The binder covers a largely helical surface of osmotically inducible protein OsmC from Spirochaetota, where lysine and arginine side chains lie among methionine, isoleucine and tyrosine. The binder itself is a helical miniprotein of 77 residues.

Target sequence: MGSKTHIVAHYGVHSGKLVTDSGAAVALGHESGNFAPYELLLGGLSYCLFRTFEDIAQKMQLTYEGVDMHVDGEKREDKIATLEFCKVSLRAKGVVEQEKFKKAFDIATRYCSVYNTISKVATMSWEVQFV

Starting binder sequence: NQEEENKRIERELREAIAAARKRAREKAAELQAFINSEGGKDPEELKRKSDEFLEALDEFEAAIVELQVFKELLAKN

Here is the predicted structure of the unmutated complex.
């Protein structure tokens, strides 16, 4: 049996709160500064990718100073507009072994569960710029 | 069946490791032969041969790491 994830969300008329079993909480609602639904989805993708990549990079003894991820999603033109395209654009800081970095991230895309979950409905792509 | 599918995937990953190791050995032998030849004095070609060997080593390492990641995911499930 695979691992299970549980969240609780509380909504009032104009408010919301997402809470995890560990006690992490995110404020939701219509106010400016709160996450929109697709921002939570793409944010979860970026975090899953980085955690998977981080593990792989450690195994490959790859060093880097940091990674910025820009994730862009485009919905299809259907009545129920599911995600059609999703592109991950990396800005990788402090990387000497650039080809090794790309190999590590490529593996991460194969084993990141959120990336592969989204890939069942969307065309996934990624690119990296070394800074 | 999921268990048979997982065994097939692991076998494919282990075959990829064996293939990458073979390519790395071939590139090492090619580099050594080039160094021992009259051509081994051409620094541009030497660099090209060295880069091919290093890339083959990186591919071998990546194949090993991919199997490690796969096995860790199986252990979590």
């Amino acid at each position: 049996m695979g691992s299970k994830t549980h969240i609780v969300a509380h909504y009032g008329v104009h408010s919301g709160k997402l809470v995890t079993d560990s006690g992490a909480a995110v404020a939701l609602g219509h106010e400016s500064g709160n996450f929109a639904p697709y921002e939570l989805l793409l944010g979860g993708l970026s975090y899953c990718l980085f955690r998977t990549f981080e593990d792989i990079a450690q195994k490959m003894q790859l060093t880097y100073e940091g990674v910025d991820m820009h994730v862009d999603g485009e919905k299809r033109e259907d009545k129920i507009a599911t995600l059609e395209f999703c592109k991950v654009s990396l800005r990788a800081k402090g990387v000497v072994e650039q080809e090794k970095f790309k190999k590590a991230f490529d593996i991460a895309t194969r084993y990141c569960s959120v990336y592969n979950t989204i890939s069942k409905v969307a065309t996934m792509s990624w690119e990296v710029q070394f800074v | 069946n999921q268990e048979e599918e997982n065994k097939r995937i692991e076998r494919e990953l282990r075959e990829a490791i064996a293939a990458a190791r073979k390519r790395a050995r071939e590139k090492a032998a090619e580099l050594q032969a080039f160094i021992n030849s009259e051509g081994g004095k051409d620094p541009e070609e030497l660099k090209r041969k060295s880069d091919e060997f290093l890339e083959a080593l990186d591919e071998f390492e990546a194949a090993i790491v991919e199997l490690q990641v796969f096995k860790e995911l199986l252990a979590k499930n």

The starting design meets the target mainly through its second helix. Binder Glu55, Asp58, Glu59 and Ala62 gather around target Lys103, while binder Glu66, Val69, Phe70 and Leu73 surround target Tyr111. All structures here are predicted, and the changes in binding come from a computational assessment of those interfaces, not from measurement. Each candidate is made from the best design so far and compared with it.

The first candidate, L73R, is predicted to bind far worse than the start. Leu73, near the end of the binder's second helix, rests against target Tyr111, and with arginine there the binder cannot be placed reliably. A charged side chain is probably a poor substitute for leucine against this aromatic ring.

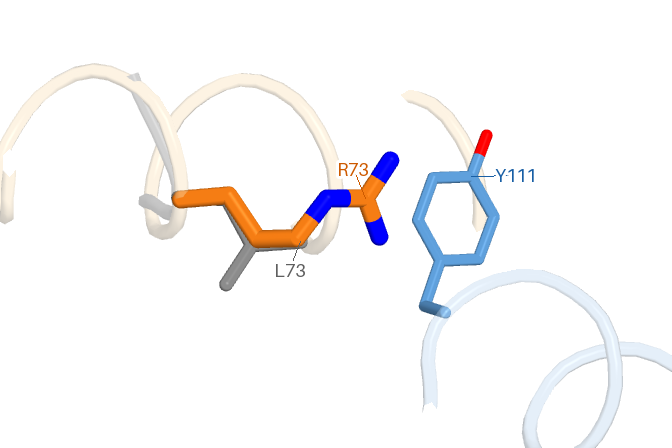
L73R is overlaid on the earlier pose, with the old side chain in gray, the new one in orange and target Tyr111 in blue. Here and below, any dashes link polar atoms that lie close in one sampled model; only those that persist from model to model count as bonds in the text.

The pair E55D/L73R is expected to reduce affinity sharply. Binder Glu55 originally forms a salt bridge with target Lys103, but the variant's placement is too uncertain to show what aspartate does. Since L73R alone incurs a large predicted loss, little can be learned about E55D.

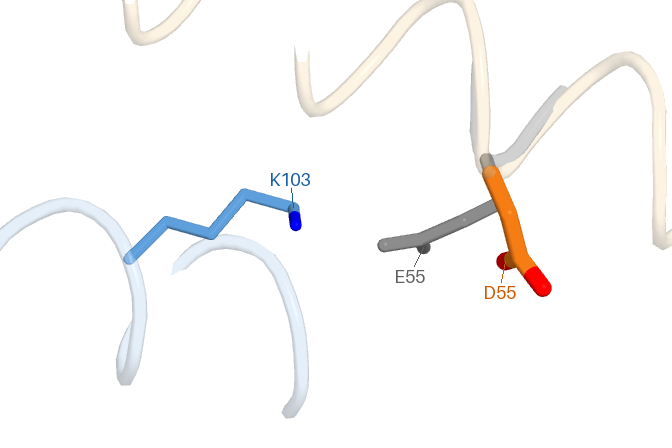
E55D is shown beside target Lys103, with the variant superimposed on the earlier pose.

With L13K, in the first helix, the design is predicted to bind worse. Leucine only grazes target Tyr111, whereas lysine lies against it and forms a hydrogen bond. These added contacts do not explain the loss, although leucine may be the better residue for the binder's own fold.

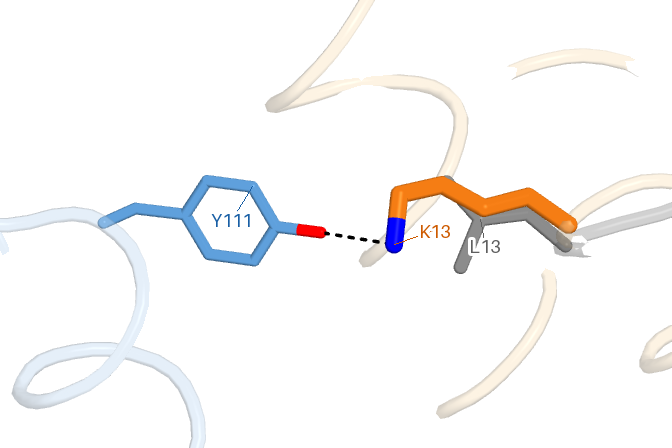
L13K appears next to target Tyr111.

A62Y/V65S is expected to reduce affinity greatly. In the second helix, binder Ala62 touches target Lys103, and binder Val65 sits against target Lys59 and Met60. The variant has no dependable binding geometry. Tyrosine may crowd the interface and serine may give up useful nonpolar contact, but their effects cannot be separated.

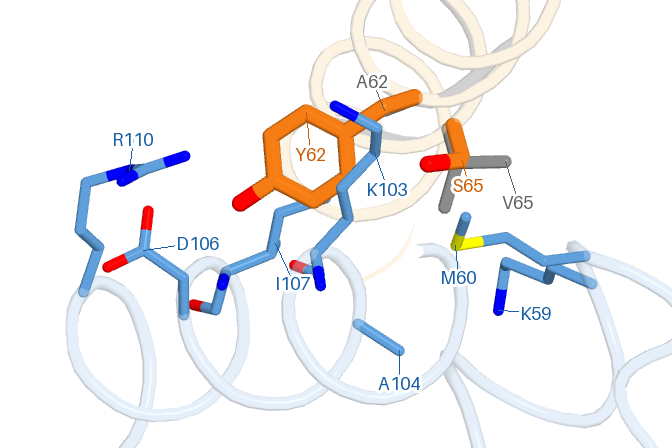
A62Y/V65S is overlaid on the earlier pose among target residues including Lys59, Met60, Lys103 and Ile107.

The candidate D58N/V65M is predicted to bind much worse, and its position on the target is uncertain. D58N removes a negative charge beside target Lys103, while V65M puts a longer, flexible side chain where valine meets target Lys59 and Met60. Either weaker charge attraction or a poorer fit could be responsible.

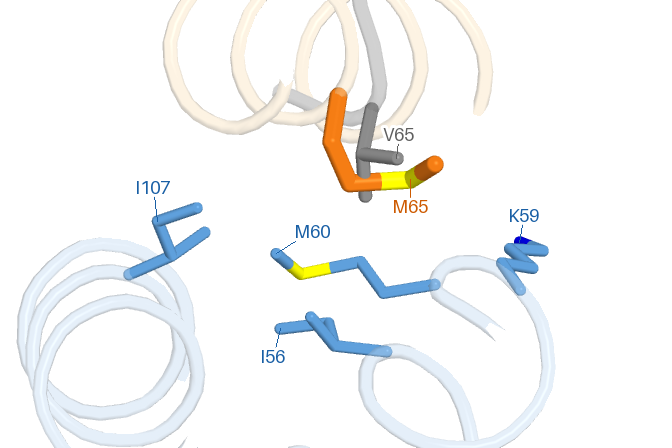
V65M is shown with target Ile56, Lys59, Met60 and Ile107.

For E61I/A62L, the prediction is a large reduction in affinity. Binder Glu61 lies against target Met60 and forms a salt bridge with target Lys100, which isoleucine cannot do. Leucine adds bulk where binder Ala62 meets target Lys103. No trustworthy arrangement emerges, so both remain only possible causes.

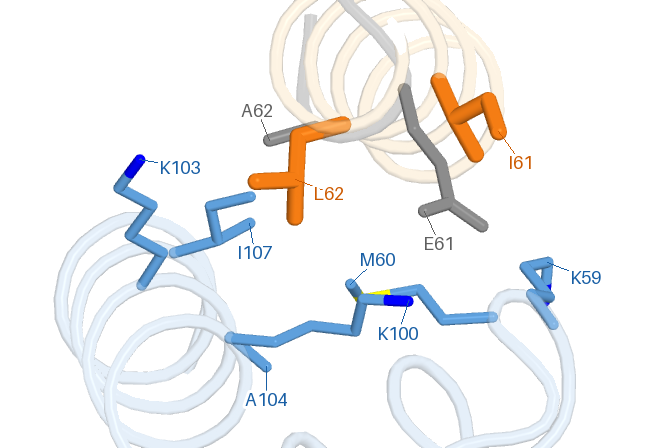
E61I/A62L is drawn with nearby target residues, including Met60, Lys100, Lys103 and Ile107.

E55D/E59D is expected to enhance affinity. Both mutations shorten an acidic side chain on the second helix by one methylene group. Binder Asp55 keeps the salt bridge to target Lys103, and binder Asp59 forms one where glutamate merely lay against that lysine. Elsewhere, binder Asp58 gains contact with target Lys100, and binder Val69 loses contact with target Ile56. The shorter side chains plausibly hold their charges in better positions around Lys103, though neither mutation can be credited alone. Both are carried forward in the best design so far.

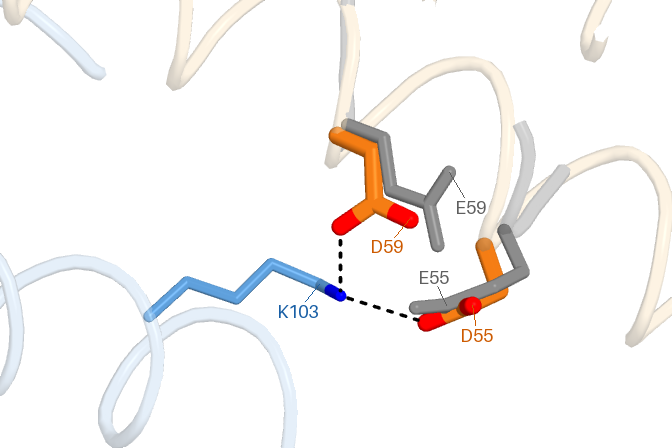
E55D/E59D is shown around target Lys103.

Adding A62L/Q68N gives a design predicted to bind far worse. Binder Ala62 now rests on target Met60, and leucine extends this contact to target Lys103, Ala104 and Ile107. Meanwhile binder Asp58 loses contact with Lys103, and Asn68 hardly reaches target Lys59, against which Gln68 lay. Leucine may disturb its neighbors despite touching more of the target, although the shorter amide could also contribute.

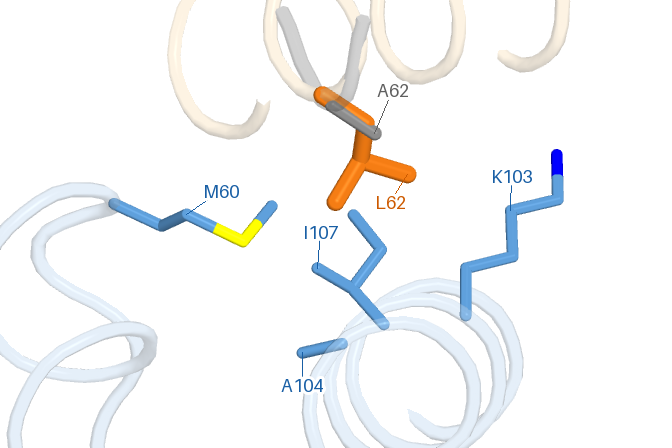
A62L appears among target Met60, Lys103, Ala104 and Ile107.

The mutations E61S/Q68Y are expected to reduce affinity. Serine gives up the salt bridge to target Lys100 and most of the contact with target Met60. Tyrosine, unlike binder Gln68, finds no stable partner, and binder Val69 also parts from target Lys59. The loss probably reflects a weaker hold on one or both lysines.

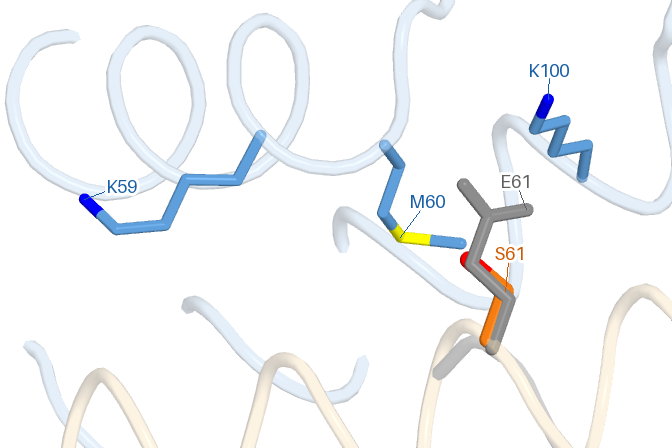
E61S is shown with target Lys59, Met60 and Lys100.

K7A/D55N leaves predicted affinity essentially unchanged. Position 7, in the binder's first helix, makes no lasting target contact with either side chain. At binder position 55, asparagine replaces the salt bridge to target Lys103 with a hydrogen bond, suggesting that a neutral polar contact can suffice. Neither mutation is kept.

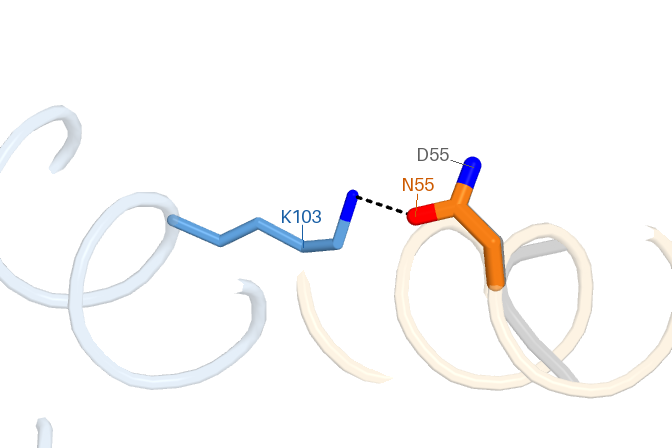
D55N is drawn beside target Lys103.

A design carrying D59W/L73W is predicted to bind worse. Binder Trp59 leans on target Lys103 but cannot reproduce the aspartate's salt bridge, and binder Trp73 fails to maintain leucine's contact with target Tyr111. Either loss may matter, and a larger hydrophobic side chain evidently does not guarantee closer packing.

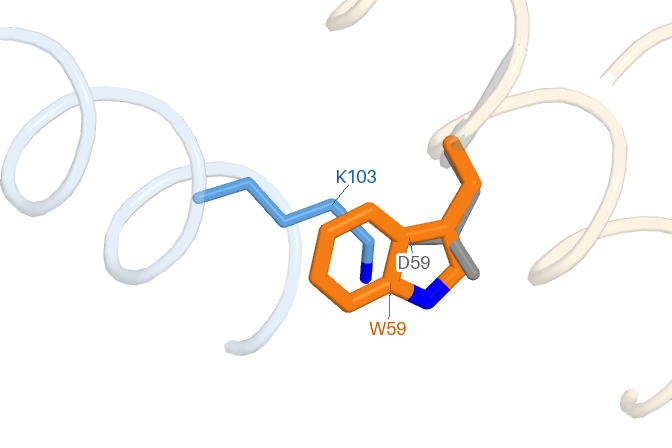
D59W appears alongside target Lys103.

D55V/D58L is expected to lower affinity. Valine loses the salt bridge to target Lys103 and finds no other partner. Leucine keeps contact with target Lys100 and Lys103 and adds Glu99, while binder Val69 regains target Ile56. The extra packing apparently does not repay the removal of two negative charges beside the lysines.

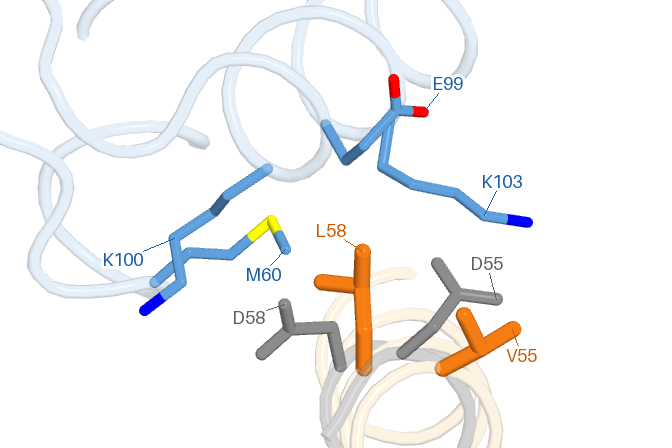
D55V/D58L is shown with target Met60, Glu99, Lys100 and Lys103.

With F70I/N77V, predicted binding is much worse. Isoleucine still contacts target Tyr111, as binder Phe70 does, but has no aromatic ring. At the binder's tail, the backbone hydrogen bond between Asn77 and target Met1 gives way to glancing contact with target Met1 and Gly2. Valine may alter the tail's conformation, or isoleucine may fit the tyrosine less well.

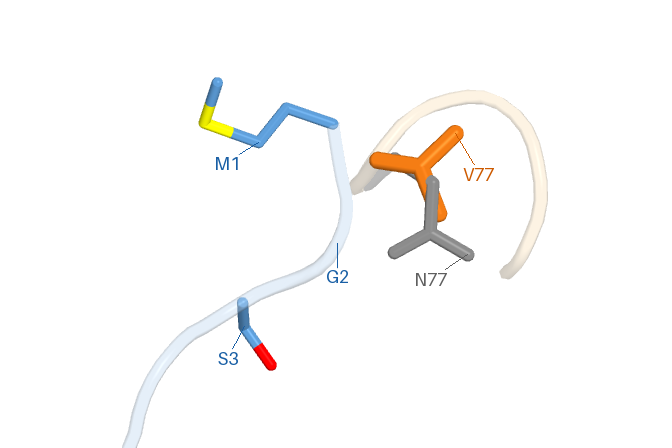
N77V is drawn near target Met1, Gly2 and Ser3.

The combination D55Q/D58T is expected to reduce affinity substantially. Binder Gln55 only brushes target Glu99 and Lys103, without the former salt bridge. Binder Thr58 retains target Lys100 but loses Lys103, which binder Ala62 now touches. Polarity alone seems insufficient when the side chains no longer engage that lysine.

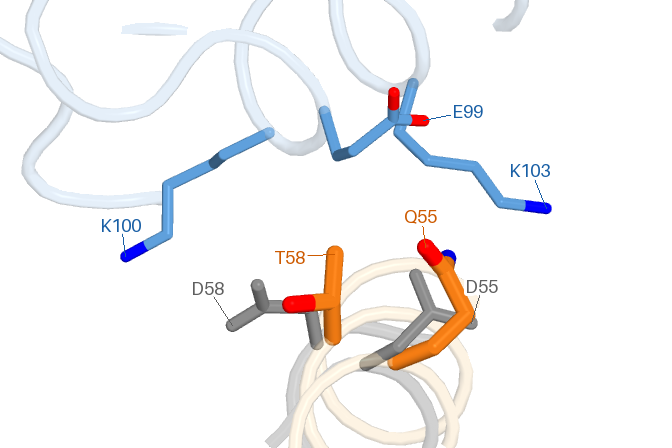
D55Q/D58T appears with target Glu99, Lys100 and Lys103.

L73R, now made in the E55D/E59D background, is predicted to bind far worse. Arginine gives up leucine's contact with target Tyr111 without establishing another, and the binder shifts on the target. This single mutation supports the inference that Leu73 helps to seat that end of the helix.

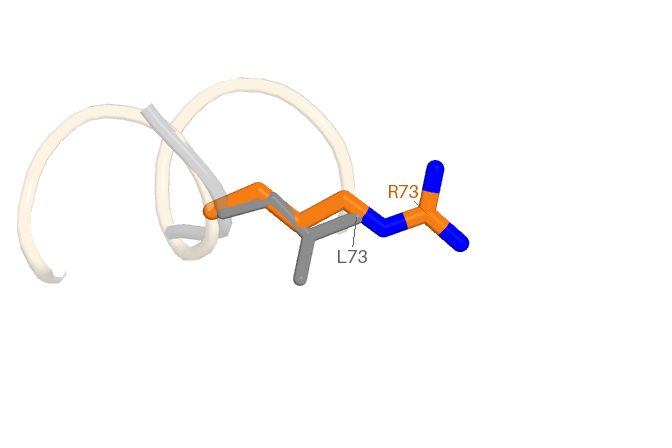
L73R is shown with the old binder superimposed on the new pose and no target residue near enough to draw.

E61D is expected to leave affinity about the same. Aspartate preserves the salt bridge to target Lys100 while losing the glutamate's contact with target Met60, so charge pairing appears to be the more important role at binder position 61. The best design so far retains glutamate.

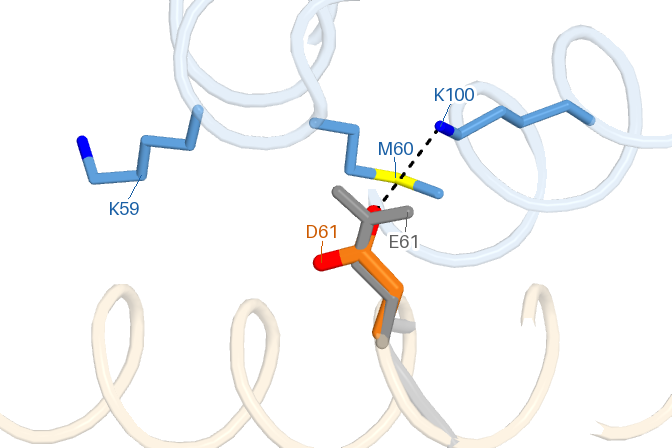
E61D is drawn with target Lys59, Met60 and Lys100.

The candidate D58E/A62L is predicted to bind much worse. Binder Glu58 stays against target Lys100 and gains a salt bridge to Lys103, while binder Leu62 reaches beyond target Met60 to Lys103 and Ile107. The contacts alone do not account for the result. Crowding is plausible, since every candidate that enlarges Ala62 fares badly, although each also carries another mutation.

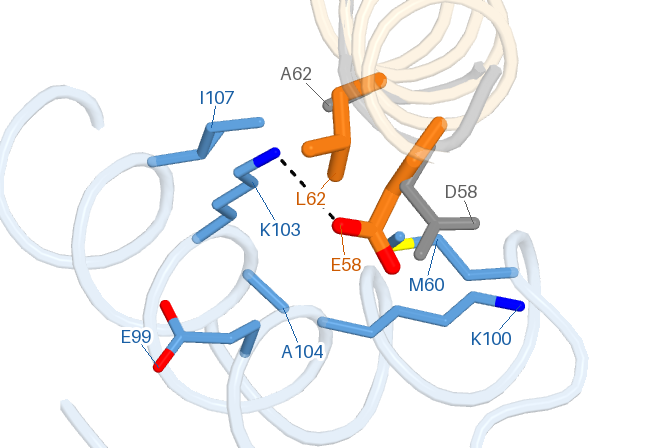
D58E/A62L is shown among target residues including Met60, Lys100, Lys103 and Ile107.

L54K is expected to enhance affinity. Leu54, on the binder's second helix, has no consistent contact with the target, whereas lysine forms a salt bridge with Glu97 in a target loop. The long, positively charged side chain appears to extend the interface to an acidic partner that leucine cannot use. L54K joins E55D/E59D in the best design so far.

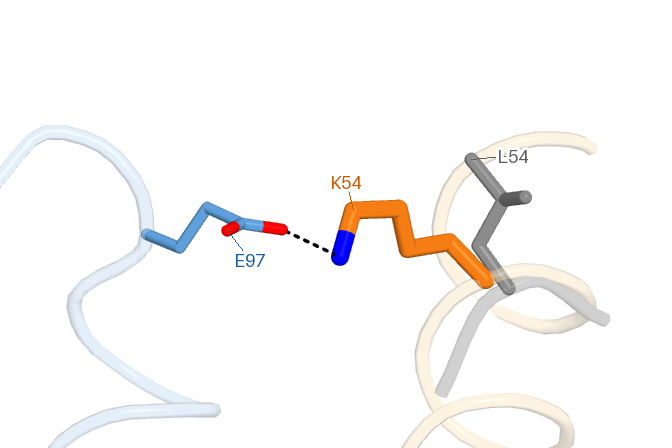
L54K appears beside target Glu97.

With D55A, that design is predicted to bind worse. Alanine scarcely reaches target Lys103, and the aspartate's salt bridge is gone. Together with the tolerance for asparagine, this suggests that binder position 55 needs a polar group that actually bonds to the lysine. Aspartate is retained.

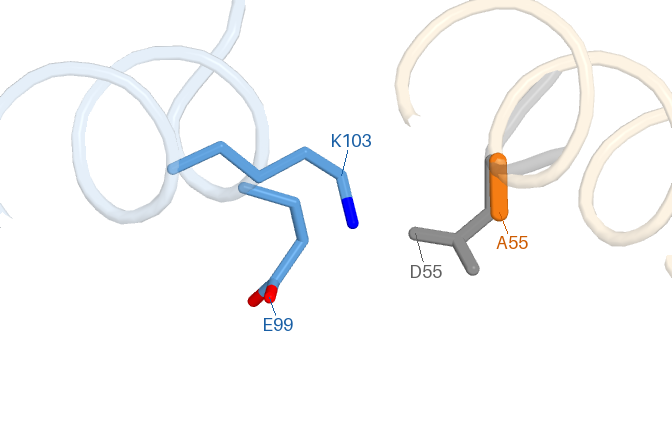
D55A is shown with target Glu99 and Lys103.

The best design overall is L54K/E55D/E59D. It is predicted to bind far better than the start, and its interface is modelled with confidence.

Final binder sequence: NQEEENKRIERELREAIAAARKRAREKAAELQAFINSEGGKDPEELKRKSDEFKDALDDFEAAIVELQVFKELLAKN

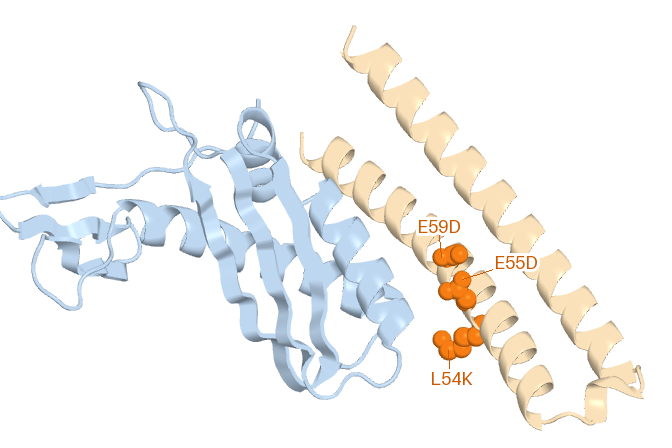
The whole final complex is shown with the target in pale blue, the binder in pale orange and the L54K/E55D/E59D side chains as orange spheres.

The predictions favor a helix that matches charges along one stretch and packs nonpolar side chains along the next. Binder Asp55, Asp58 and Asp59 surround target Lys103, with asparagine apparently acceptable at position 55. Either glutamate or aspartate at binder position 61 pairs with target Lys100, and binder Lys54 supplies the positive charge for target Glu97.

Farther along, the preferred design keeps a small Ala62 against target Met60, Val65 against target Lys59 and Met60, and Gln68 against target Lys59. Binder Val69, Phe70 and Leu73 gather on target Tyr111, with the clearest evidence supporting Leu73. Salt bridges from binder Glu66 to target Arg110 and from binder Glu72 to target Lys59 are also present, though no mutation tests them.

The predictions argue against arginine at binder position 73, lysine at 13 and alanine at 55. Less directly, because the evidence comes from paired mutations, they discourage enlarging Ala62, replacing Val65 and stripping acidic groups from around the target's lysines. On this surface they favor well-placed charges and closely fitting side chains over added bulk.